Interviewer: The target is an anti-sigma factor antagonist from Thermotogota, with this sequence: MNDLKIQSKTEEKRVIVYISGDIDAYHSPKLKEEMDTFVNGELSDIALDLSDVPYIDSAGLGTLVSILRETRNAKKALKLVGLRQNIKRIFEMTRLDKIFDVYDTLEESAVGNKRVGGSY

The binder is a nanobody that starts as: QVQLQESGGGLVQAGGSLRLSCAASGSISGIVVMGWYRQAPGKQRELVAHSFSEWATEYADSVKGRFTISRDNAKNTVYLQMNSLKPEDTAVYYCNAERLSRSGELSTYWGQGTQVTVSS

Here is the predicted structure of the unmutated complex.
Amino acid sequence: MNDLKIQSKTEEKRVIVYISGDIDAYHSPKLKEEMDTFVNGELSDIALDLSDVPYIDSAGLGTLVSILRETRNAKKALKLVGLRQNIKRIFEMTRLDKIFDVYDTLEESAVGNKRVGGSY
Amino acid sequence: QVQLQESGGGLVQAGGSLRLSCAASGSISGIVVMGWYRQAPGKQRELVAHSFSEWATEYADSVKGRFTISRDNAKNTVYLQMNSLKPEDTAVYYCNAERLSRSGELSTYWGQGTQVTVSS
């Protein structure tokens, strides 16, 4: 069992949101609720660190897409960071990597327009 | 196993419209994306449109503004409204689905195709 845990850190001009555990149908309501607070917060750059997420299902993917929509409606940036290889492959095969801004590291996500997975 | 059944193809004059439907059946839990590809004689199969959710869609540049994808998640059915059809839209149109199992396995499914022919 990989319970969802969410922590955050303010860094310069962005909030970094650290996610660990499973992003699935059971945990998605908590993820959405917590992300709403950051989307409605003061900072316009949100980095979602997913490096400790071992598993995602279709409901989890749908929730991430919903969060992206809300982030764009608020005129903010959402960056996904550190996708594990199995999840990165899911993004590539579904072409979600064309919709999300994806980076390998927090450092890369901080340096402007550089991208992993090829969308801007 | 997922079965995809397309309908709505046919012969239409340039400037006309067609609406394609594709219904998914079988082990449909976990379908993440549904969409349409097309293949003209002598050409490679190309993306036409994907729907990840009601709010997250992707279109090929050649069809933007003319084609609209929509999805009824309750029926696991995807639609493609094709307006202002041109002879170069002539192709076999294939329904596509990507399914993510509870074990994290991604599977790709294709329909048998429906012919769209646009006469000048």

Where do they meet?

Designer: The site combines the target's helical surface, including Leu61, Val65, Arg69, Ile90, Met93, Thr94 and Ile99, with loop residues such as Tyr55 and Arg95. Numbering is sequential along each chain, not by an antibody scheme, and every edit is to the nanobody. All structures and outcomes here are computed predictions, not laboratory measurements.

Interviewer: The first mutant changes glycine 30 to valine in CDR1 and arginine 102 to glycine in CDR3. Gly30 grazes target Ser58, and Arg102 makes a backbone hydrogen bond to target Tyr55. Should these edits be avoided?

Designer: Yes, predicted binding drops, so the starting design remains the incumbent. Both contacts survive, but binder Phe52 trades target Thr94 and Arg95 for Leu61, Gly62 and Val65. The cost may be indirect.

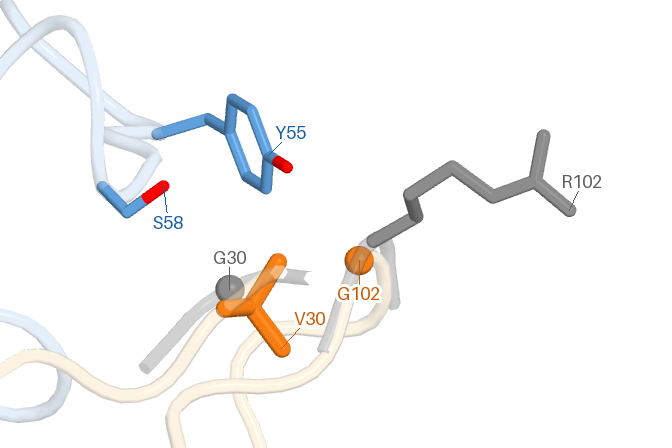
Glycine 30 to valine and arginine 102 to glycine near target Tyr55 and Ser58, with old side chains gray, new ones orange and target residues blue. In every panel, a dashed line is a polar contact in that particular model; the discussion ignores those that don't recur across predictions.

Interviewer: Take isoleucine 28 to threonine in CDR1 and phenylalanine 52 to tyrosine in CDR2. Ile28 has no lasting contact, while Phe52 rests against target Thr94, Arg95, Leu96 and Ile99. Does this make a weaker binder?

Designer: No, a stronger one is predicted, and it becomes the incumbent. Tyr52 keeps most of that packing and hydrogen-bonds to the target backbone at Thr94 and Arg95. Its added hydroxyl is a plausible reason, though the edits come together.

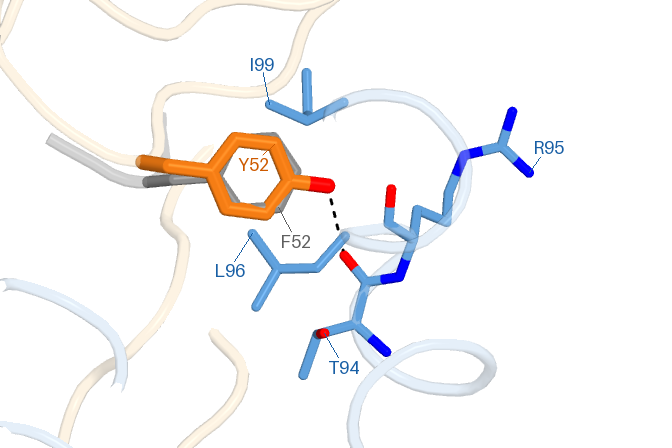
Phenylalanine 52 to tyrosine beside target Thr94, Arg95, Leu96 and Ile99.

Interviewer: Next come alanine 56 to leucine in CDR2 and serine 107 to aspartate in CDR3. Ala56 just reaches target Val65, and Ser107 has no regular partner. Improvement or liability?

Designer: Predicted binding improves, and both edits are carried forward. Leu56 nestles against target Val65 and Ile99, while Asp107 stays unengaged. Binder Tyr52 loses its bond to target Arg95, but filling a hydrophobic gap may outweigh that.

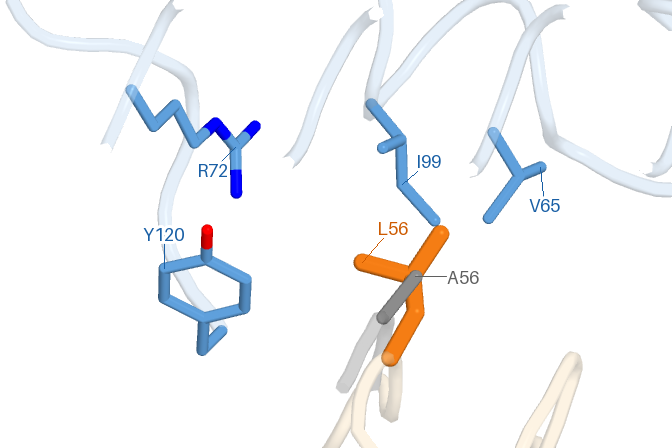
Alanine 56 to leucine near target Val65, Arg72 and Ile99.

Interviewer: In CDR3, Arg102 has its backbone bond to target Tyr55, and Leu106 lies against target Met93 and Thr94. Predict how arginine 102 to tryptophan and leucine 106 to tryptophan affect complex formation.

Designer: It is predicted to be strongly disfavoured. The mutant cannot be placed reliably on the target, so there are no new contacts to read. Two large rings may be more than this loop can accommodate.

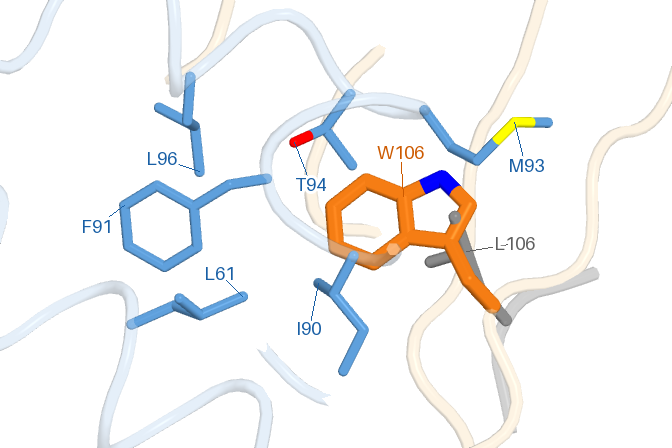
Leucine 106 to tryptophan, overlaid on the incumbent's pose, near target Ile90, Met93 and Thr94.

Interviewer: Consider tyrosine 52 to asparagine and tyrosine 59 to glycine, both in CDR2. Tyr52 bonds to the backbone of target Thr94 and packs against Thr94, Leu96 and Ile99; Tyr59 has no stable contact. Is this a pair to avoid?

Designer: Yes, computed binding drops sharply, with no dependable pose. Asparagine probably cannot replace the ring's reach and surface, and glycine may loosen the nanobody's backbone.

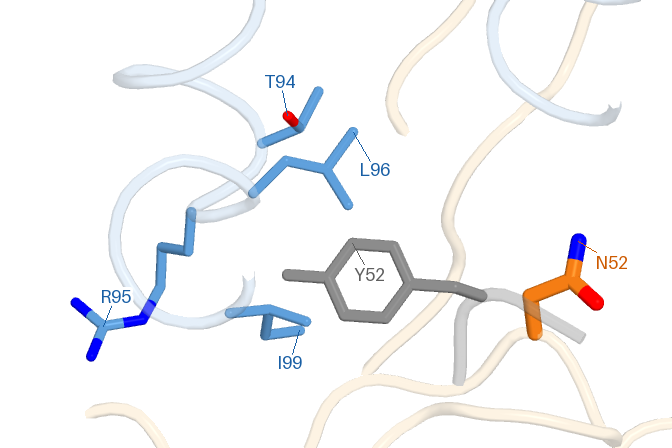
Tyrosine 52 to asparagine, overlaid on the incumbent's pose, beside target Thr94, Leu96 and Ile99.

Interviewer: What about tyrosine 52 to phenylalanine with glutamate 98 to leucine in CDR3? Both old residues touch target Thr94, the tyrosine with its hydrogen bond. Is binding weaker?

Designer: Yes, weaker in the prediction. Phe52 packs against target Thr94, Arg95 and Leu96 but cannot make that bond, and Leu98 only brushes target Met93. Either edit could loosen the hold around Thr94.

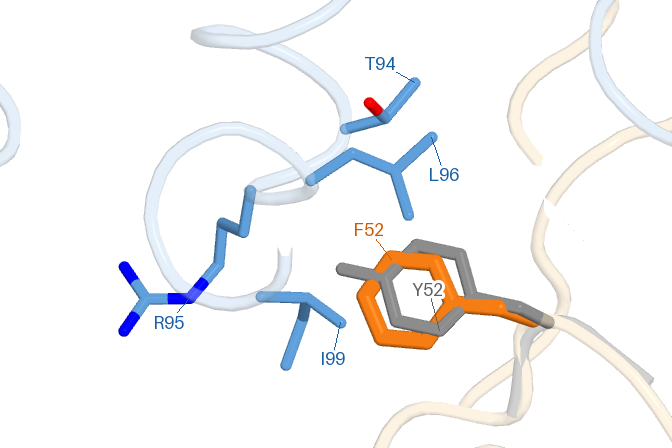
Tyrosine 52 to phenylalanine among target Thr94, Arg95, Leu96 and Ile99.

Interviewer: In CDR2, Ser53 skims target Val65, and Leu56 sits against target Val65 and Ile99. Do serine 53 to methionine and leucine 56 to glutamine help or hurt?

Designer: They are a large predicted liability. The nanobody shifts, leaving Met53 grazing target Ser58 and Gln56 against target Arg95, while binder Tyr52 loses its bond to target Thr94. Polar glutamine probably suits the hydrophobic patch poorly, though methionine's bulk may also contribute.

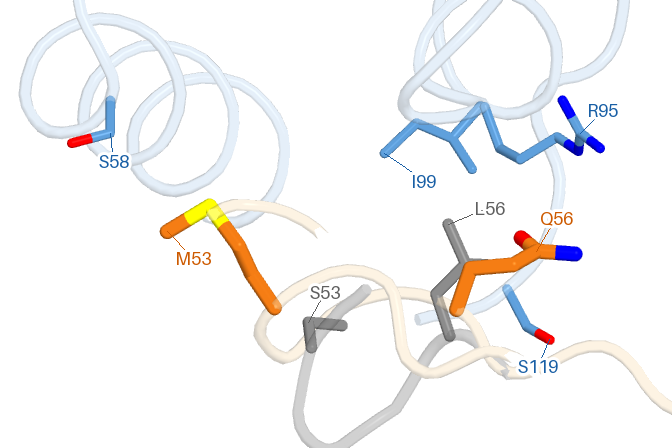
Serine 53 to methionine and leucine 56 to glutamine, with the incumbent overlaid on the new pose, near target Ser58, Arg95 and Ile99.

Interviewer: Binder Tyr52 bonds to target Thr94, and Glu58 in CDR2 forms a salt bridge with target Arg95. What do tyrosine 52 to methionine and glutamate 58 to lysine mean for complex formation?

Designer: It is expected to be heavily disfavoured, and no trustworthy pose emerges. Methionine lacks the hydroxyl, and lysine would bring a positive charge toward that arginine, so both are suspects.

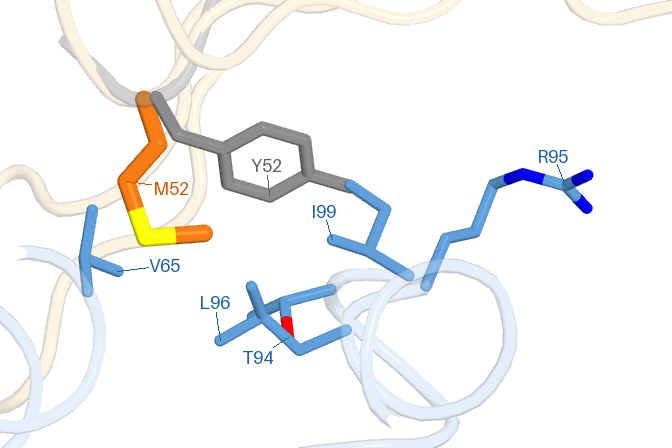
Tyrosine 52 to methionine, overlaid on the incumbent's pose, near target Val65, Thr94, Arg95 and Ile99.

Interviewer: Now serine 53 to glycine, with serine 103 to arginine in CDR3. The serines lightly touch target Val65 and Tyr55, respectively. Should the pair be avoided?

Designer: Yes, modelled binding falls steeply. Gly53 loses contact, and Arg103 still only grazes target Tyr55. Binder Tyr52 stops packing against target Thr94, and binder Trp55 leaves target Leu68, although other contacts form. Glycine's flexibility may unsettle CDR2, but its effect isn't isolated.

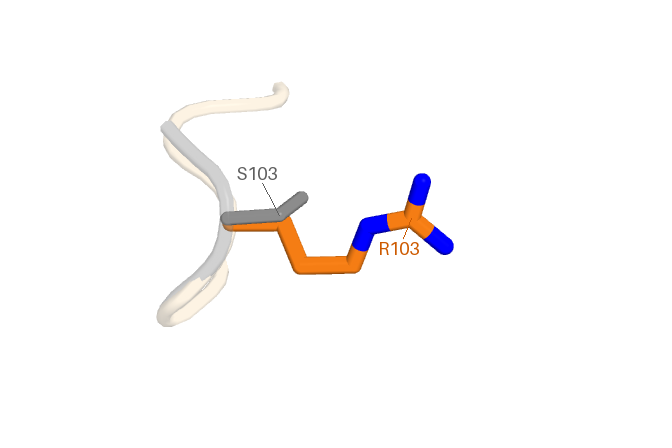
Serine 103 to arginine, with no target residue close enough to draw.

Interviewer: Val32 in CDR1 sits against target Leu61 and Thr94, where binder Tyr52 makes its bond. Do valine 32 to tyrosine and tyrosine 52 to phenylalanine weaken the binder?

Designer: Yes, it is predicted to be far weaker, with no reliable placement. A large ring may not fit the valine's space, and the hydroxyl at 52 disappears too.

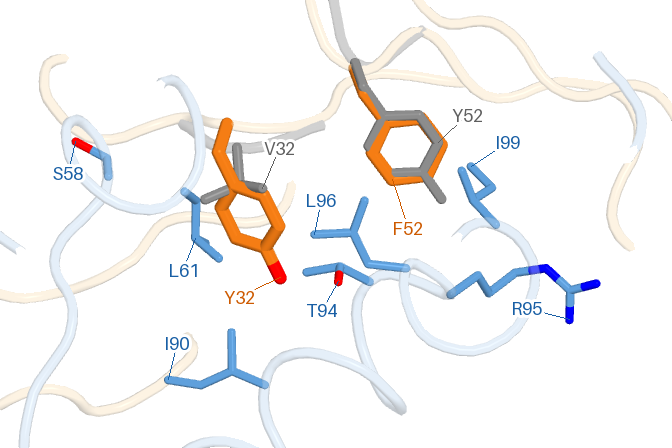
Valine 32 to tyrosine and tyrosine 52 to phenylalanine, overlaid on the incumbent's pose, near target Leu61, Thr94 and Leu96.

Interviewer: Try serine 53 to methionine and threonine 57 to tyrosine in CDR2. Ser53 brushes target Val65, and Thr57 has no consistent partner. Is that a gain or a liability?

Designer: A serious liability for predicted binding. Met53 presses against target Gly62, and Tyr57 finds no partner. Binder Val32 loses target Thr94, and binder Trp55 loses target Leu68, suggesting that bulk at 53 displaces its neighbours.

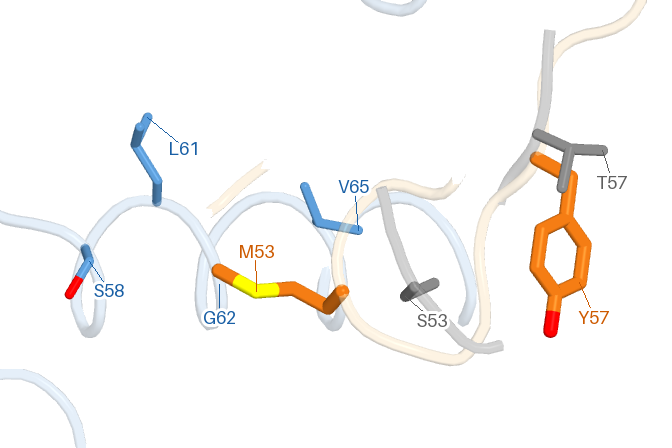
Serine 53 to methionine and threonine 57 to tyrosine, with target Leu61, Gly62 and Val65.

Interviewer: Suppose threonine 57 to tyrosine comes with glycine 30 to serine instead. Of the old residues, only Gly30 touches the target, faintly at Ser58. What happens to complex formation?

Designer: It is predicted to be essentially unaffected, so the incumbent stays. Ser30 grazes target Ser58, and Tyr57 grazes target Ile99. Since Tyr57 is tolerated here, Met53 is the likelier problem in the previous mutant.

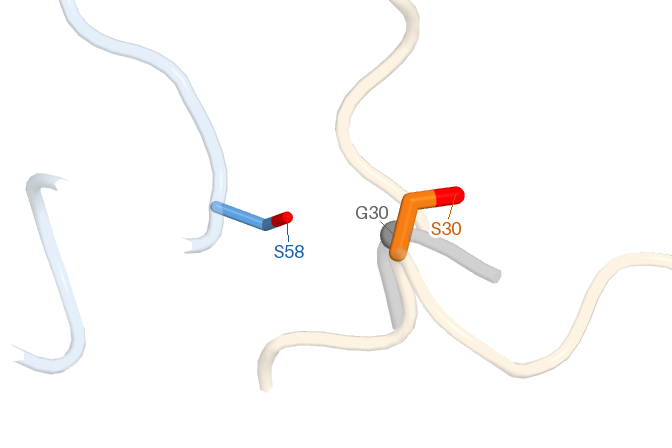
Glycine 30 to serine beside target Ser58.

Interviewer: Binder Tyr52 holds target Thr94, while binder Glu58 both packs and pairs its charge with target Arg95. Should tyrosine 52 to phenylalanine with glutamate 58 to aspartate be avoided?

Designer: Yes, expected binding drops a long way. Phe52 still packs but lacks the hydrogen bond, and the shorter Asp58 keeps the salt bridge without the packing. Preserving a ring and a charge is apparently not enough.

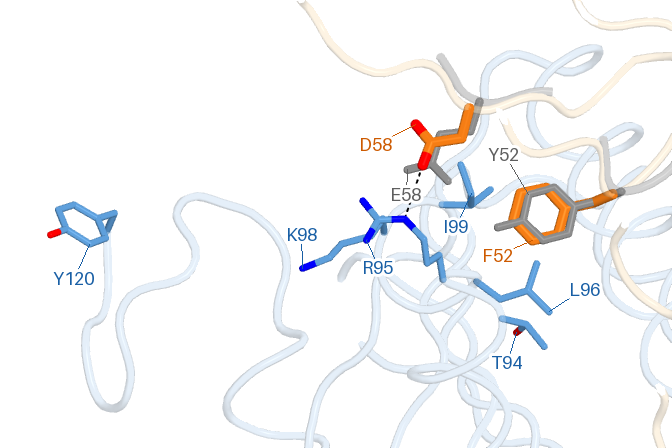
Tyrosine 52 to phenylalanine and glutamate 58 to aspartate near target Thr94, Arg95 and Leu96.

Interviewer: In CDR3, Glu98 contacts target Thr94, and Leu106 contacts target Met93 and Thr94. Do glutamate 98 to lysine and leucine 106 to isoleucine give a weaker binder?

Designer: No, a stronger one by prediction, and this mutant becomes the incumbent. Binder Lys98 lies against both target Met93 and Thr94, and Ile106 adds target Ile90. Lysine's longer chain and isoleucine's different branching may cover this helix better, though their contributions can't be separated.

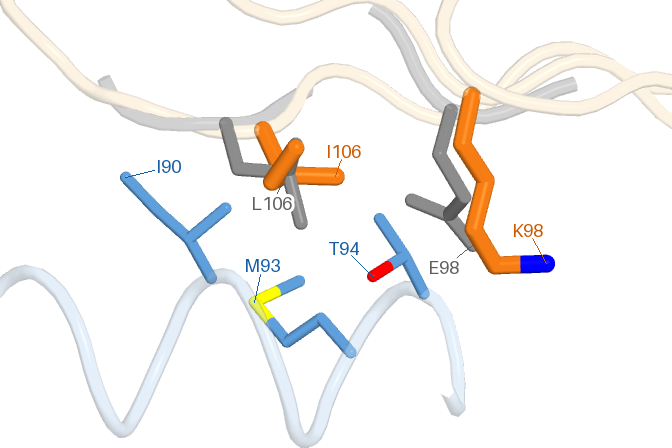
Glutamate 98 to lysine and leucine 106 to isoleucine beside target Ile90, Met93 and Thr94.

Interviewer: Binder Val32 meets target Leu61 and Thr94, and binder Tyr52 meets target Thr94, Leu96 and Ile99. Do valine 32 to threonine and tyrosine 52 to arginine improve binding or harm it?

Designer: They are predicted to harm it greatly, leaving no credible pose. Both put more polar groups against a largely hydrophobic surface, where burying arginine's charge is probably costly.

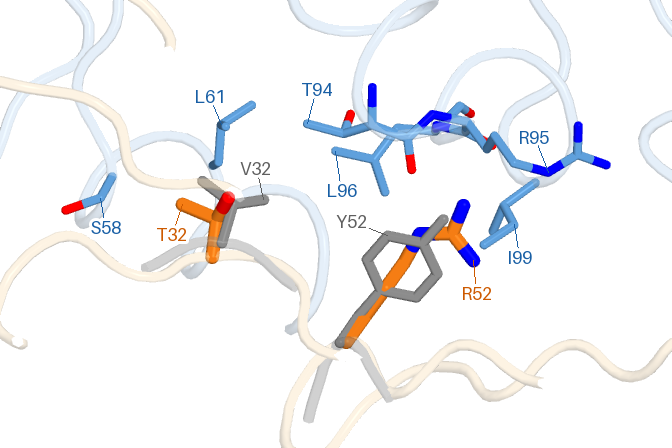
Valine 32 to threonine and tyrosine 52 to arginine, overlaid on the incumbent's pose, near target Leu61, Thr94 and Ile99.

Interviewer: Binder Tyr52 and Leu56 share target Ile99, with the tyrosine also bonded to Thr94 and the leucine against Val65. Predict the outcome of tyrosine 52 to asparagine and leucine 56 to methionine.

Designer: Complex formation is predicted to be much less favourable. Asn52 has no lasting contact, Met56 keeps only target Ile99, and binder Lys98 and Ile106 both lose target Thr94. Asparagine seems too short to fill the tyrosine's place.

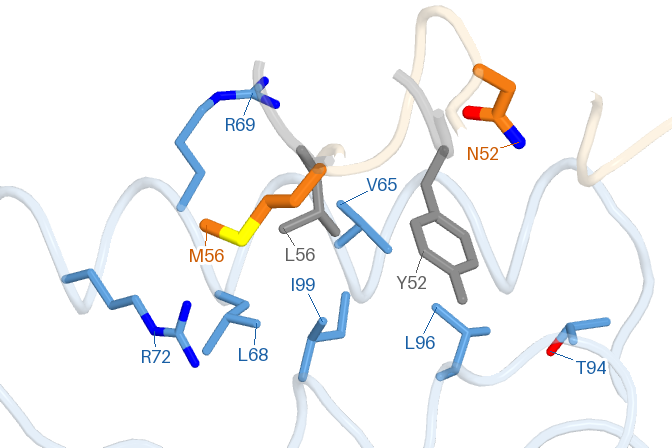
Tyrosine 52 to asparagine and leucine 56 to methionine near target Val65, Thr94 and Ile99.

Interviewer: How about glycine 30 to leucine, with glycine 104 to valine in CDR3? Gly30 skims target Ser58, and Gly104 skims target Tyr55 and Ile90. Are these edits to avoid?

Designer: Yes, computed binding drops. Leu30 adds no contact. Val104 packs against target Tyr55, but binder Arg102 loses its backbone bond there, and binder Glu54 loses its salt bridge with target Arg69. Replacing glycines with bulky residues may distort the loops.

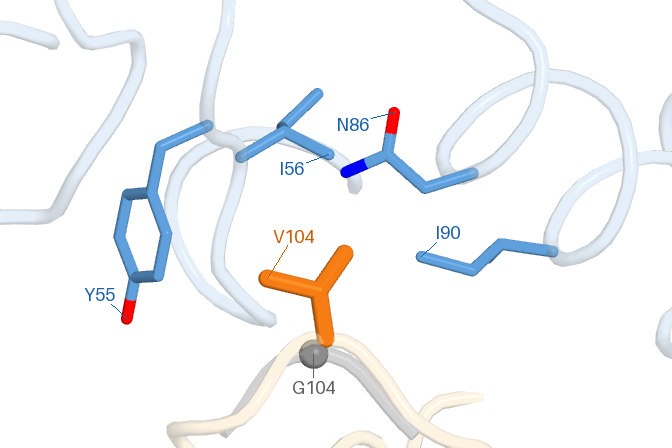
Glycine 104 to valine near target Tyr55, Ile56, Asn86 and Ile90.

Interviewer: In CDR2, His50 leans on target Arg95, and Trp55 spans target Val65, Leu68 and Arg69. Do histidine 50 to glutamate and tryptophan 55 to tyrosine weaken binding?

Designer: Yes, greatly, according to the prediction. Glu50 gains a salt bridge with target Arg95, but the new tyrosine keeps only target Arg69, and binder Val32 and Tyr52 stop packing against target Thr94. The added charge pair apparently cannot repay the lost packing.

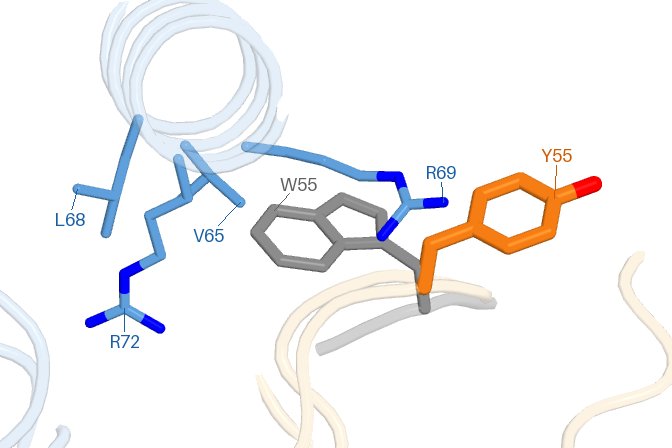
Tryptophan 55 to tyrosine beside target Val65, Leu68, Arg69 and Arg72.

Interviewer: Take glycine 30 to serine, with glutamate 54 to aspartate in CDR2. Gly30 brushes target Ser58, and Glu54 has its salt bridge to target Arg69. Improvement or liability?

Designer: Neither; predicted binding is about the same, and the incumbent stays. Ser30 keeps the light touch, while the shorter Asp54 hardly reaches target Arg69. That salt bridge seems to contribute little.

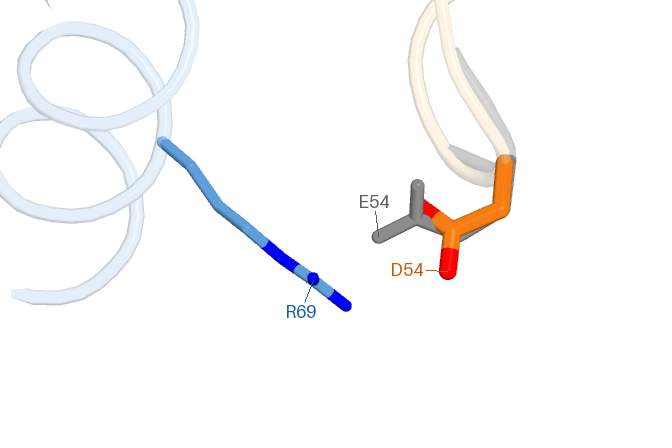
Glutamate 54 to aspartate beside target Arg69.

Interviewer: Which design comes out best overall?

Designer: The incumbent, with predicted binding far better than at the start and a confidently modelled interface. It carries isoleucine 28 to threonine, phenylalanine 52 to tyrosine, alanine 56 to leucine, glutamate 98 to lysine, leucine 106 to isoleucine and serine 107 to aspartate.

Its sequence is: QVQLQESGGGLVQAGGSLRLSCAASGSTSGIVVMGWYRQAPGKQRELVAHSYSEWLTEYADSVKGRFTISRDNAKNTVYLQMNSLKPEDTAVYYCNAKRLSRSGEIDTYWGQGTQVTVSS

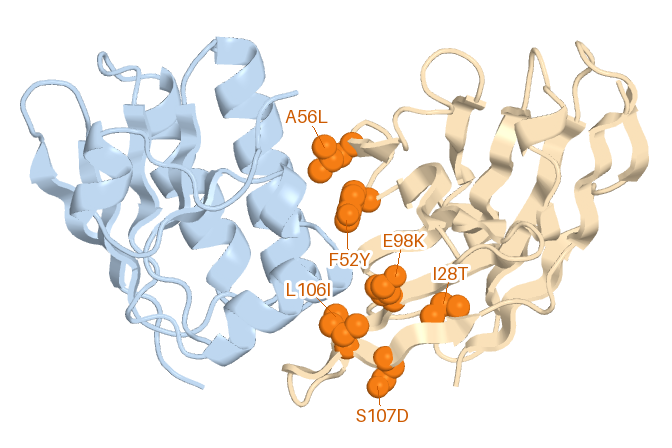
The whole final complex, with the target pale blue, the binder pale orange and side chains that differ from the start as orange spheres.

Interviewer: So what does this target want from a binder?

Designer: The predictions favour hydrophobic coverage of its helices around a well-placed hydrogen bond. In CDR2, that means tyrosine at 52 reaching the backbone of target Thr94, tryptophan at 55 across target Val65, Leu68 and Arg69, leucine at 56 against target Val65 and Ile99, and glutamate at 58 paired with target Arg95. In CDR3, they favour lysine at 98 together with isoleucine at 106 over target Met93 and Thr94. Binder Val32 and Leu100 cover target Leu61, though Leu100 is never varied.

They disfavour every mutant that replaces binder Tyr52, along with those bringing methionine or glycine to 53, tryptophans to 102 and 106, or bulky side chains to 30 and 104. Serine at 30, aspartate at 54 and tyrosine at 57 appear tolerated. Because the edits come in pairs, these preferences are inferences, but they argue against trading close packing for an extra salt bridge.